The binder covered a largely helical surface on a STAS/SEC14 domain-containing protein from Bacteriovoracales, where exposed aromatic and aliphatic side chains lay among charged ones, bordered by loops and parts of strands. The binder, a 94-residue miniprotein, met this surface with its first two helices and the loop between them. All structures and outcomes described here were computational predictions, and none was measured in a laboratory.

Target sequence: MFEVKESSANYLDVKVTGKVDKAEYRKILTELEDKLKFTDEVDLLVDMSDLDKMTFGAMWEDLKFDVKNFRVIRKFAIIGNEDDRGVLATISEPFVTDEARFFPISKVESARSWIK

Starting binder sequence: SSYRYAIIRYIAAKLAAILRMVAKEVEKAGGDPYKIKSDLTPELLKEILEEAQEFIKLLKREAEKFKNPEKALKAVDKARKNRDKILKLIRAHQ

In silico complex, binder last:
């Protein structure tokens, strides 16, 4: 399940829940691509705290999107469960930087404050 | 810019992680793509292996544009090694 929490000119805030396959991930991509029609740069927050499972198809579409569009993403926040043992924990572990940050569920307000 | 280097590192690390997970699935299937018990079909596996080769080349070139590319290049090299492992597992099955 995919939900847009906030969408403005240069900002996208989405929550992803349950199981995500290729089709479900494409809904996120469509929303972001619509913004890229009108801007050269986006700040992105993705709340994955209620993500159950991600298919290999969805993971690969996510990677392809990143490779295609890395020039337009400025700030990137991922909210996740610290105890998650799935693919999310594997993907999220390496990107603690000043411009791309992982936030635990307890720090949701910090994530929104930092990215805005 | 600092944003671009951070994003390049992120993408390289994600590619390496995905390829490691693919390698685990191929290994569990004894190197036989038709025995994989997930949505990782032989067609998707072929797509991943082909496209990963191009992404590794691109990420290496982008990382080398920065003054201190070591962390990004390490992630790229990890991705390359994981891709090589997948190919070896498949070839050993044949």
């Amino acid at each position: 399940m995919f939900e847009v929490k906030e969408s403005s000119a240069n900002y996208l805030d989405v929550k992803v829940t349950g199981k995500v396959d290729k089709a479900e991930y494409r809904k996120i991509l469509t929303e972001l691509e619509d913004k890229l029609k009108f801007t050269d740069e986006v700040d992105l927050l993705v709340d994955m705290s209620d993500l159950d499972k991600m298919t290999f198809g969805a993971m690969w579409e996510d990677l392809k999107f990143d490779v295609k569009n890395f020039r337009v993403i400025r700030k990137f926040a991922i909210i996740g469960n610290e105890d998650d043992r799935g693919v999310l924990a594997t993907i999220s572990e390496p990107f603690v930087t000043d411009e791309a940050r992982f936030f635990p569920i307890s720090k949701v307000e910090s994530a929104r404050s930092w990215i805005k | 810019s600092s944003y671009r280097y951070a994003i390049i590192r992120y993408i390289a690390a994600k590619l390496a992680a995905i390829l490691r997970m693919v390698a685990k699935e191929v290994e569990k299937a004894g190197g036989d793509p038709y025995k994989i018990k997930s949505d990782l079909t032989p067609e998707l596996l072929k797509e991943i292996l082909e496209e990963a080769q191009e992404f590794i080349k691109l990420l290496k070139r982008e990382a080398e544009k920065f003054k201190n590319p070591e962390k990004a290049l390490k992630a790229v090299d990890k991705a390359r090694k994981n891709r090589d492992k997948i190919l070896k597992l498949i070839r050993a099955h044949q």

Each design was made from, and compared with, the working design, meaning the best one up to that point. Swaps always refer to binder residues, and their contact partners belong to the target.

The first design combined Y3H, I18Y and L44R. In helix 1, Y3 had rested against target R74 and E99, and I18 against M59 and W60; in helix 2, L44 had touched target F56. Together the swaps were expected to help, and all three entered the working design. H3 kept the old partners and added a hydrogen bond to target E41. Y18 lay among target F56, M59, W60 and L63 and hydrogen-bonded to the F56 backbone, while R44 sat near the like-charged target K22. Tyrosine's broad ring and hydroxyl offered a plausible explanation, although no swap was tested alone.

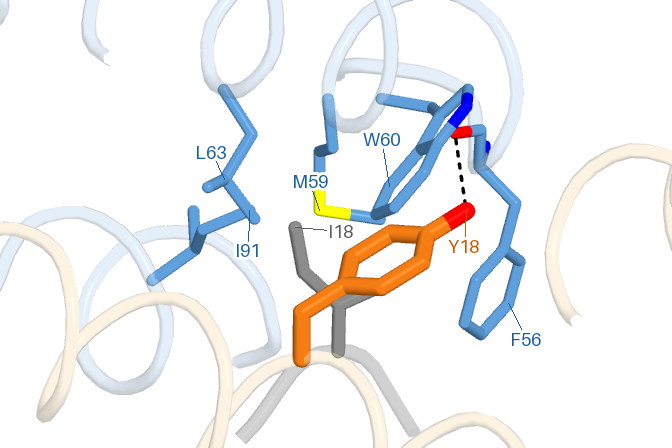
I18Y beside target F56, M59, W60 and L63, with the old side chain gray, the new one orange and target residues blue. Dashes in these pictures mark polar contacts in a single prediction; the text goes by what most predictions agree on, which may be fewer bonds.

Next came I11F, at a helix 1 isoleucine that touched target D66, V67 and F70. This swap was expected to hurt and was dropped. The ring reached target I73 and F76 but left V67, and binder R4 lost target F70. The site probably suited a compact, branched side chain better than a bulky ring.

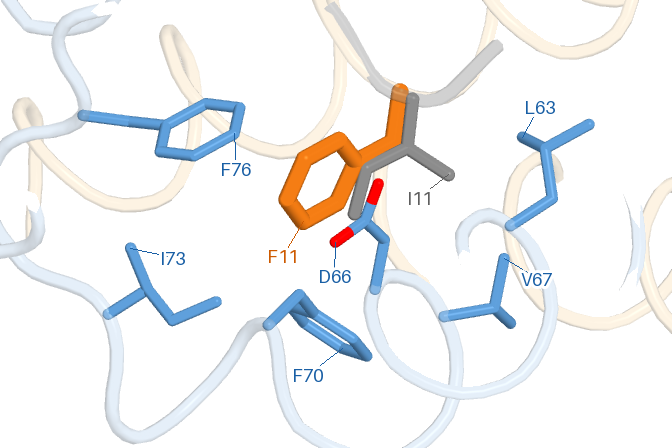
I11F among target D66, V67, F70, I73 and F76.

K14V replaced a helix 1 lysine that formed salt bridges with target D62 and D66 and lay against L63 and I91. It was expected to hurt greatly, and the binder could no longer be placed reliably. Valine has neither the reach nor the charge to pair with those carboxylates, which likely accounted for the loss.

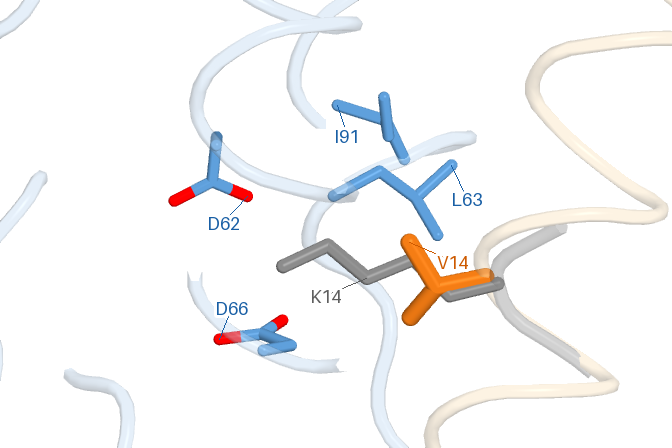
K14V laid onto the earlier pose, with target D62, L63, D66 and I91.

In helix 2, E51Q altered a glutamate that contacted and hydrogen-bonded to target W60 and formed a salt bridge with K64. Little change was expected, so E51 stayed. Glutamine preserved the interactions with the tryptophan without the salt bridge, suggesting that this charge pair contributed little.

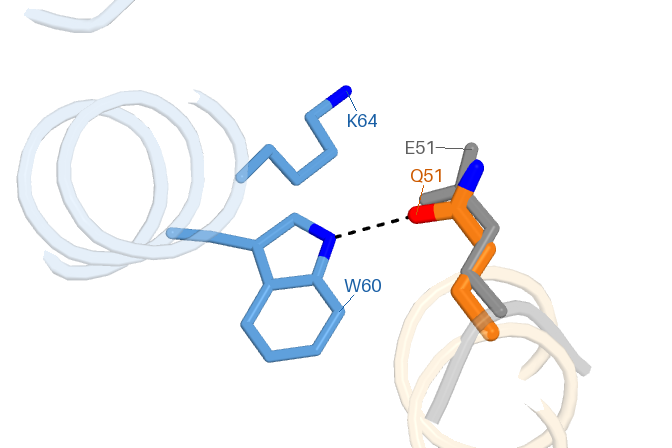
E51Q with target W60 and K64.

Another design joined I11F to A17S and F55Q. Binder I11 had touched target D66, V67 and F70, A17 had touched T90, and F55 in helix 2 had covered W60, K64 and V67. The set was expected to hurt severely. F11 now met target L63 and V67, S17 had no stable partner, Q55 only grazed V67, and binder H3 lost target E41 and R74. Because I11F alone had cost less, the polar replacements probably added to the damage, in unknown shares.

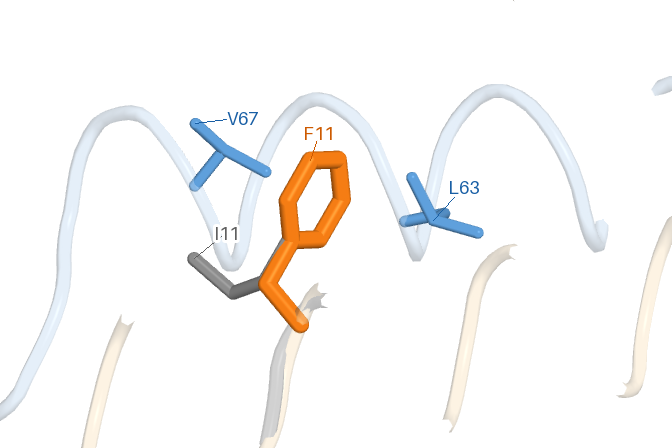
I11F near target L63 and V67, with the old binder laid onto the new pose.

R9E reversed the charge of a helix 1 residue that only brushed target F95 and T97. The swap was expected neither to help nor to hurt, and was not kept. E9 settled against target T97. A position so peripheral apparently tolerated either charge.

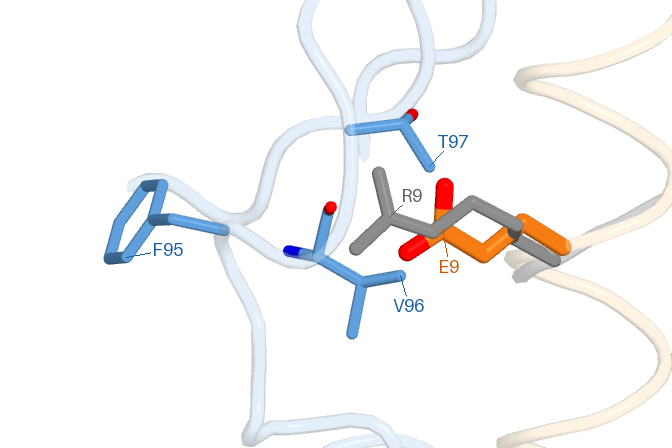
R9E beside target F95, V96 and T97.

R9K, R20Q and E51A were then made together. Binder R9 had skimmed target F95 and T97, R20 had skimmed T90, and E51 had engaged W60 and K64. This combination was expected to hurt. K9 and Q20 remained marginal, while A51 still touched target W60 but made no polar bonds. Binder I11 also lost target V67, and binder L15 lost W60. Looser packing around a shortened residue 51 may have mattered, but the swaps could not be separated.

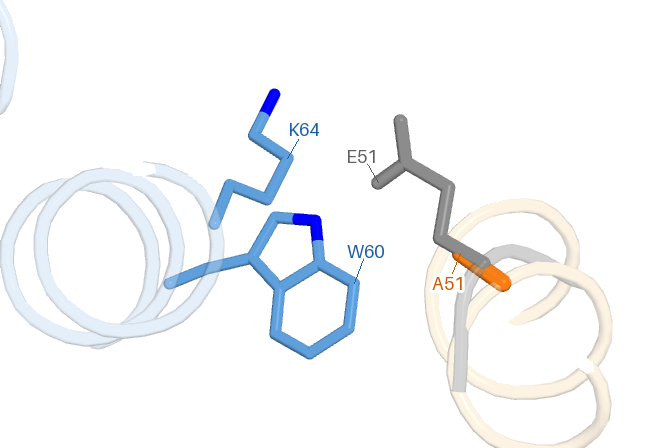
E51A with target W60 and K64.

The following design carried H3S, D39G and L40I. Binder H3 had contacted target E41, R74 and E99. In the binder's loop, D39 had touched target T55 and F56 and hydrogen-bonded to the backbone of F56 and G57, while L40 had leaned on F56. The swaps were expected to hurt. S3 retained only target E99, G39 had no lasting contact, and I40 still met F56. Losing the hydrogen bonds at either site, or loosening the loop with glycine, could have been responsible.

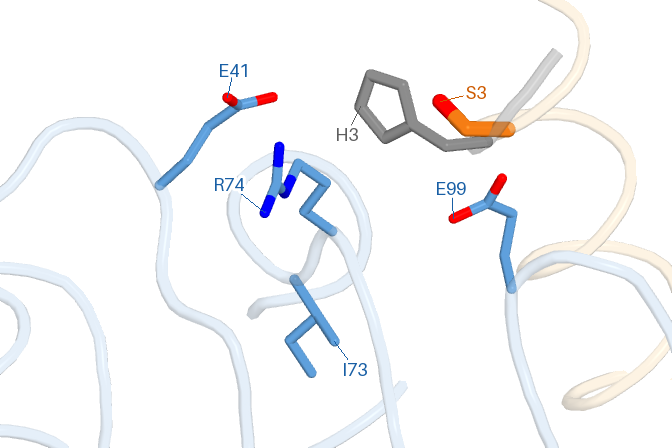
H3S near target E41, I73, R74 and E99.

R9E returned alongside R44E and A52V. Binder R9 had lightly touched target F95 and T97, R44 had sat near K22, and A52 had just reached W60. The expected effect was negligible, and the working design stood. E9 made no stable contact, E44 formed a salt bridge with target K22, and V52 pressed against W60. These gains may have been offset elsewhere, since binder H3 lost target E41 and R74, and binder R4 lost its packing against R71.

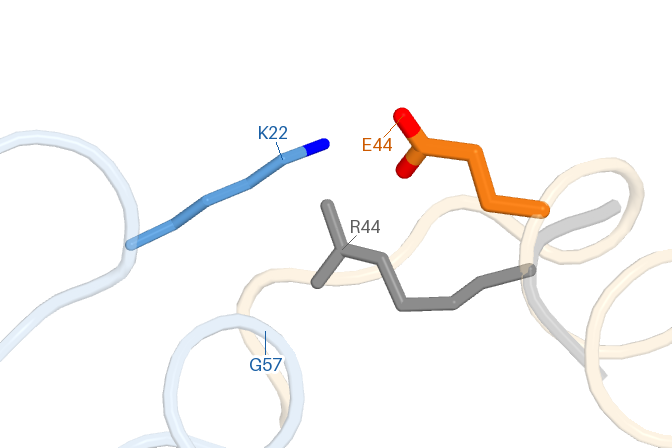
R44E with target K22 and G57.

A6D, V22I and A52N changed residues that had, respectively, nestled against target T97 and E99, touched F56, and grazed W60. The trio was expected to hurt greatly. No dependable binding arrangement emerged, so contacts could not identify the cause. One candidate was the aspartate, which brought bulk and negative charge next to target E99.

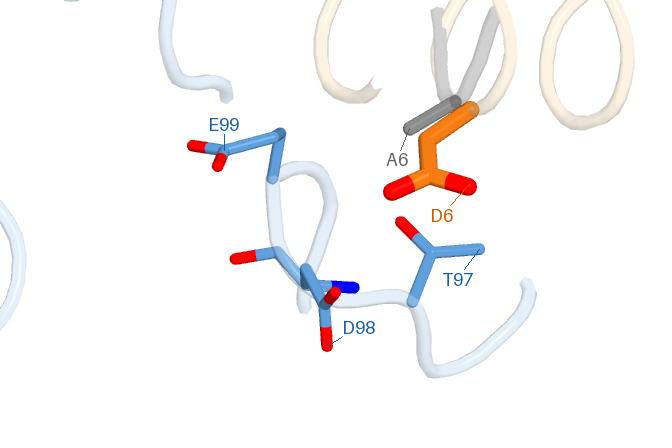
A6D laid onto the earlier pose, with target T97, D98 and E99.

E51D shortened the glutamate that bonded to target W60 and K64. It was expected to make little difference and was not adopted. D51 stayed against the tryptophan but lost both the hydrogen bond and the salt bridge. Neither therefore seemed essential, and their loss alone was unlikely to explain the earlier design containing E51A.

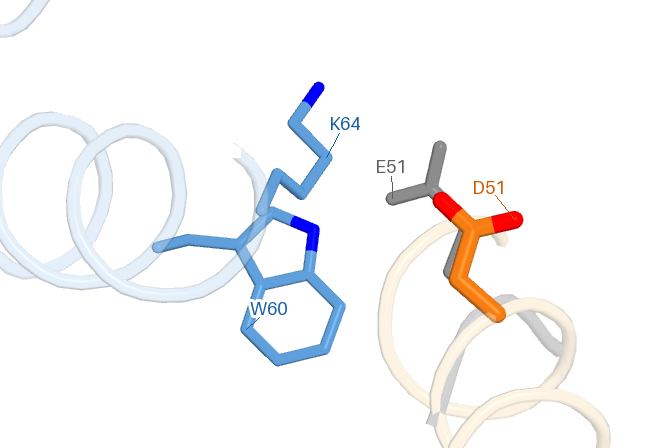
E51D with target W60 and K64.

With I7S, serine replaced a helix 1 isoleucine seated against target F70 and I73. The swap was expected to hurt badly. The binder shifted, S7 met target R71, and binder H3 abandoned target E41, R74 and E99 for a hydrogen bond to R71. The isoleucine's nonpolar bulk had probably held this end of the helix in register.

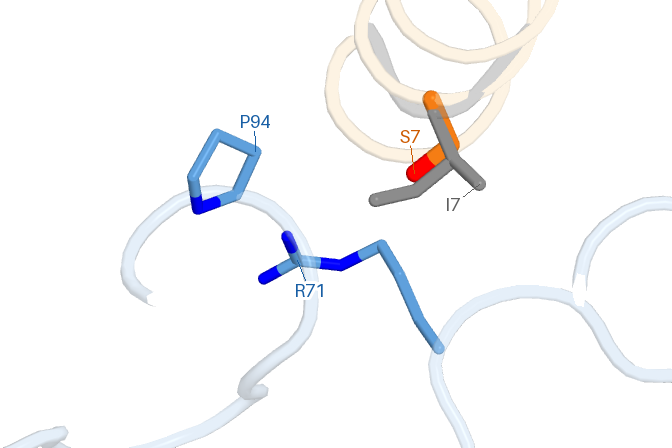
I7S near target R71 and P94, with the old binder laid onto the new pose.

F55V removed the helix 2 ring that covered target W60, K64 and V67. No appreciable change was expected, and F55 was retained. Valine only brushed target V67, and binder I11 lost target F70. Despite its broad contact, the ring appeared dispensable, at least when its replacement was nonpolar.

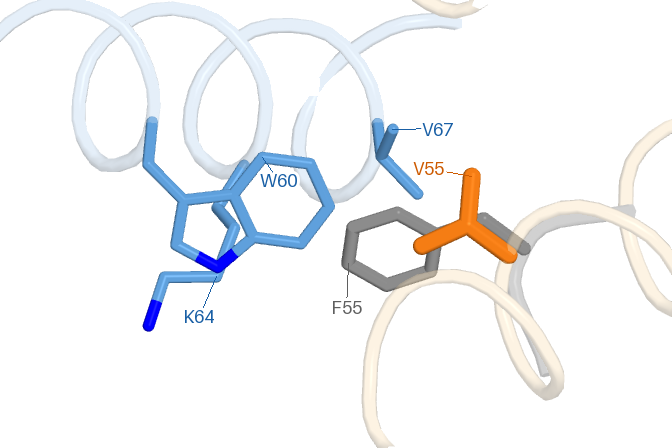
F55V beside target W60, K64 and V67.

M21L exchanged a helix 1 methionine lying against target F56, M59 and V87. The swap was expected to be neutral and was set aside. Leucine kept only target F56, which suggested that the methionine's other contacts added little.

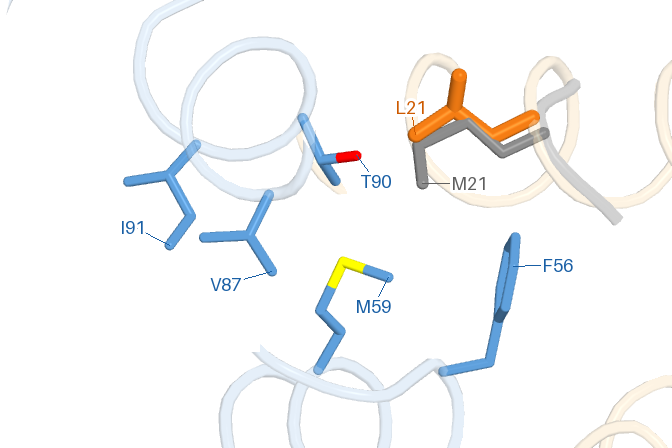
M21L among target F56, M59, V87, T90 and I91.

M21E put a charged residue in place of the same methionine, again beside target F56, M59 and V87. This was expected to help, and it joined the working design. E21 lay against target F56, G86 and V87, and neighboring binder R20 gained a salt bridge with target E93. Binder K14 traded target I91 for T90, while binder Y10 lost I78. Glutamate may have suited a partly exposed site, packing through its methylenes with its charge in water, although the benefit could also have come from the nearby adjustments.

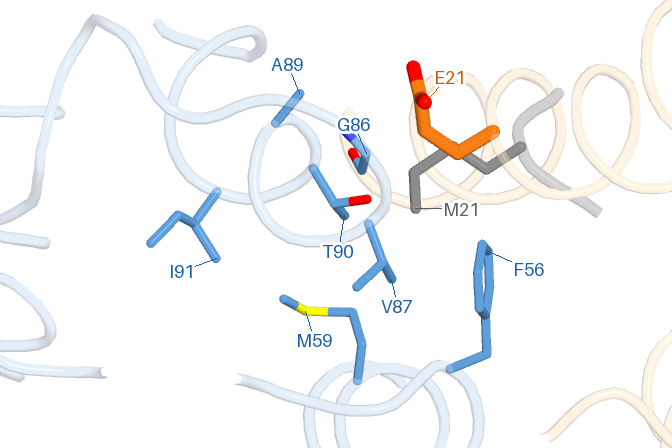
M21E among target F56, M59, G86, V87 and T90.

On that background, Y10A, A13V and R44L were combined. Binder Y10 had contacted target F76, P94 and A100, A13 had touched P94, and R44 had remained near K22. The swaps were expected to hurt severely. In a displaced pose, A10 met target P94 and F95, V13 had no steady partner, and L44 skimmed F56, G57 and W60, while binder H3 moved to target R71. Removing the tyrosine ring or crowding position 13 might have unseated the helix, but neither was isolated.

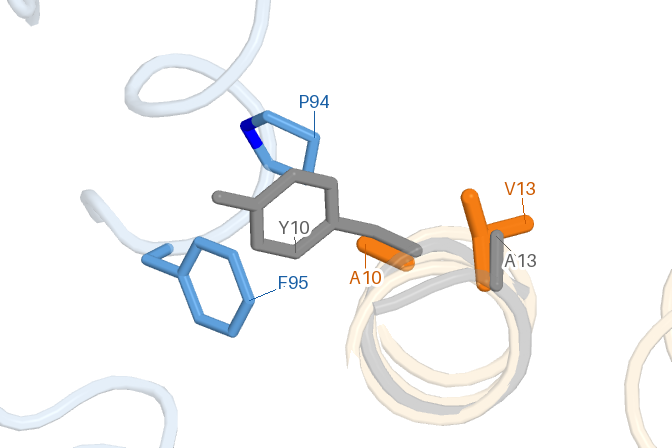
Y10A and A13V near target P94 and F95, with the old binder laid onto the new pose.

I48D replaced a helix 2 isoleucine that rested on target W60. It was expected to hurt greatly. Although D48 touched and hydrogen-bonded to the tryptophan, the binder shifted, and its distant H3 lost target E41, R74 and E99. A hydrogen bond apparently could not repay the cost of putting a carboxylate where nonpolar atoms had covered the ring.

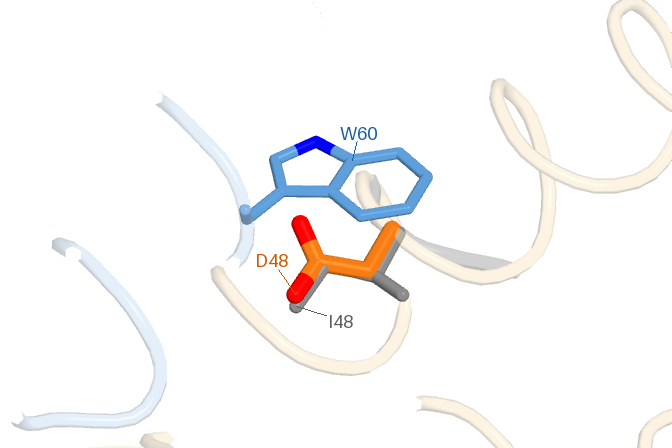
I48D beside target W60, with the old binder laid onto the new pose.

The best design overall carried Y3H, I18Y, M21E and L44R. Relative to the start, these swaps together were expected to help greatly, and the interface was predicted with confidence.

Final binder sequence: SSHRYAIIRYIAAKLAAYLREVAKEVEKAGGDPYKIKSDLTPERLKEILEEAQEFIKLLKREAEKFKNPEKALKAVDKARKNRDKILKLIRAHQ

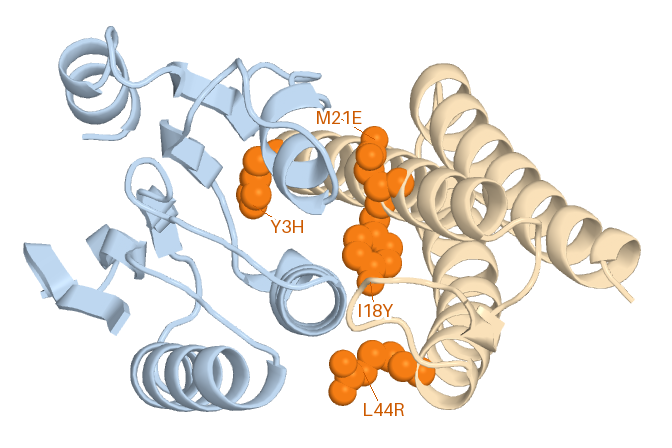
The whole final complex, with the target pale blue, the binder pale orange and side chains that differ from the start as orange spheres.

The predictions favored a binder anchored through helix 1, with a long, positive side chain at position 14 facing target D62 and D66, and branched aliphatic residues at 7 and 11 against target F70. In helix 2, they favored a nonpolar residue at 48 over target W60. Glutamate was preferred to methionine or leucine at binder position 21. Less directly, combined swaps supported tyrosines at 10 and 18, small residues at 6 and 13, histidine at 3, and a loop aspartate at 39 bonding to the target backbone.

Binder positions 9, 51 and 55 tolerated the single swaps tried, and a design that paired position 44 with target K22 brought no net gain. The predictions disfavored an aromatic ring at 11 and, much more strongly, removing the lysine at 14 or placing a small polar or charged side chain at 7 or 48.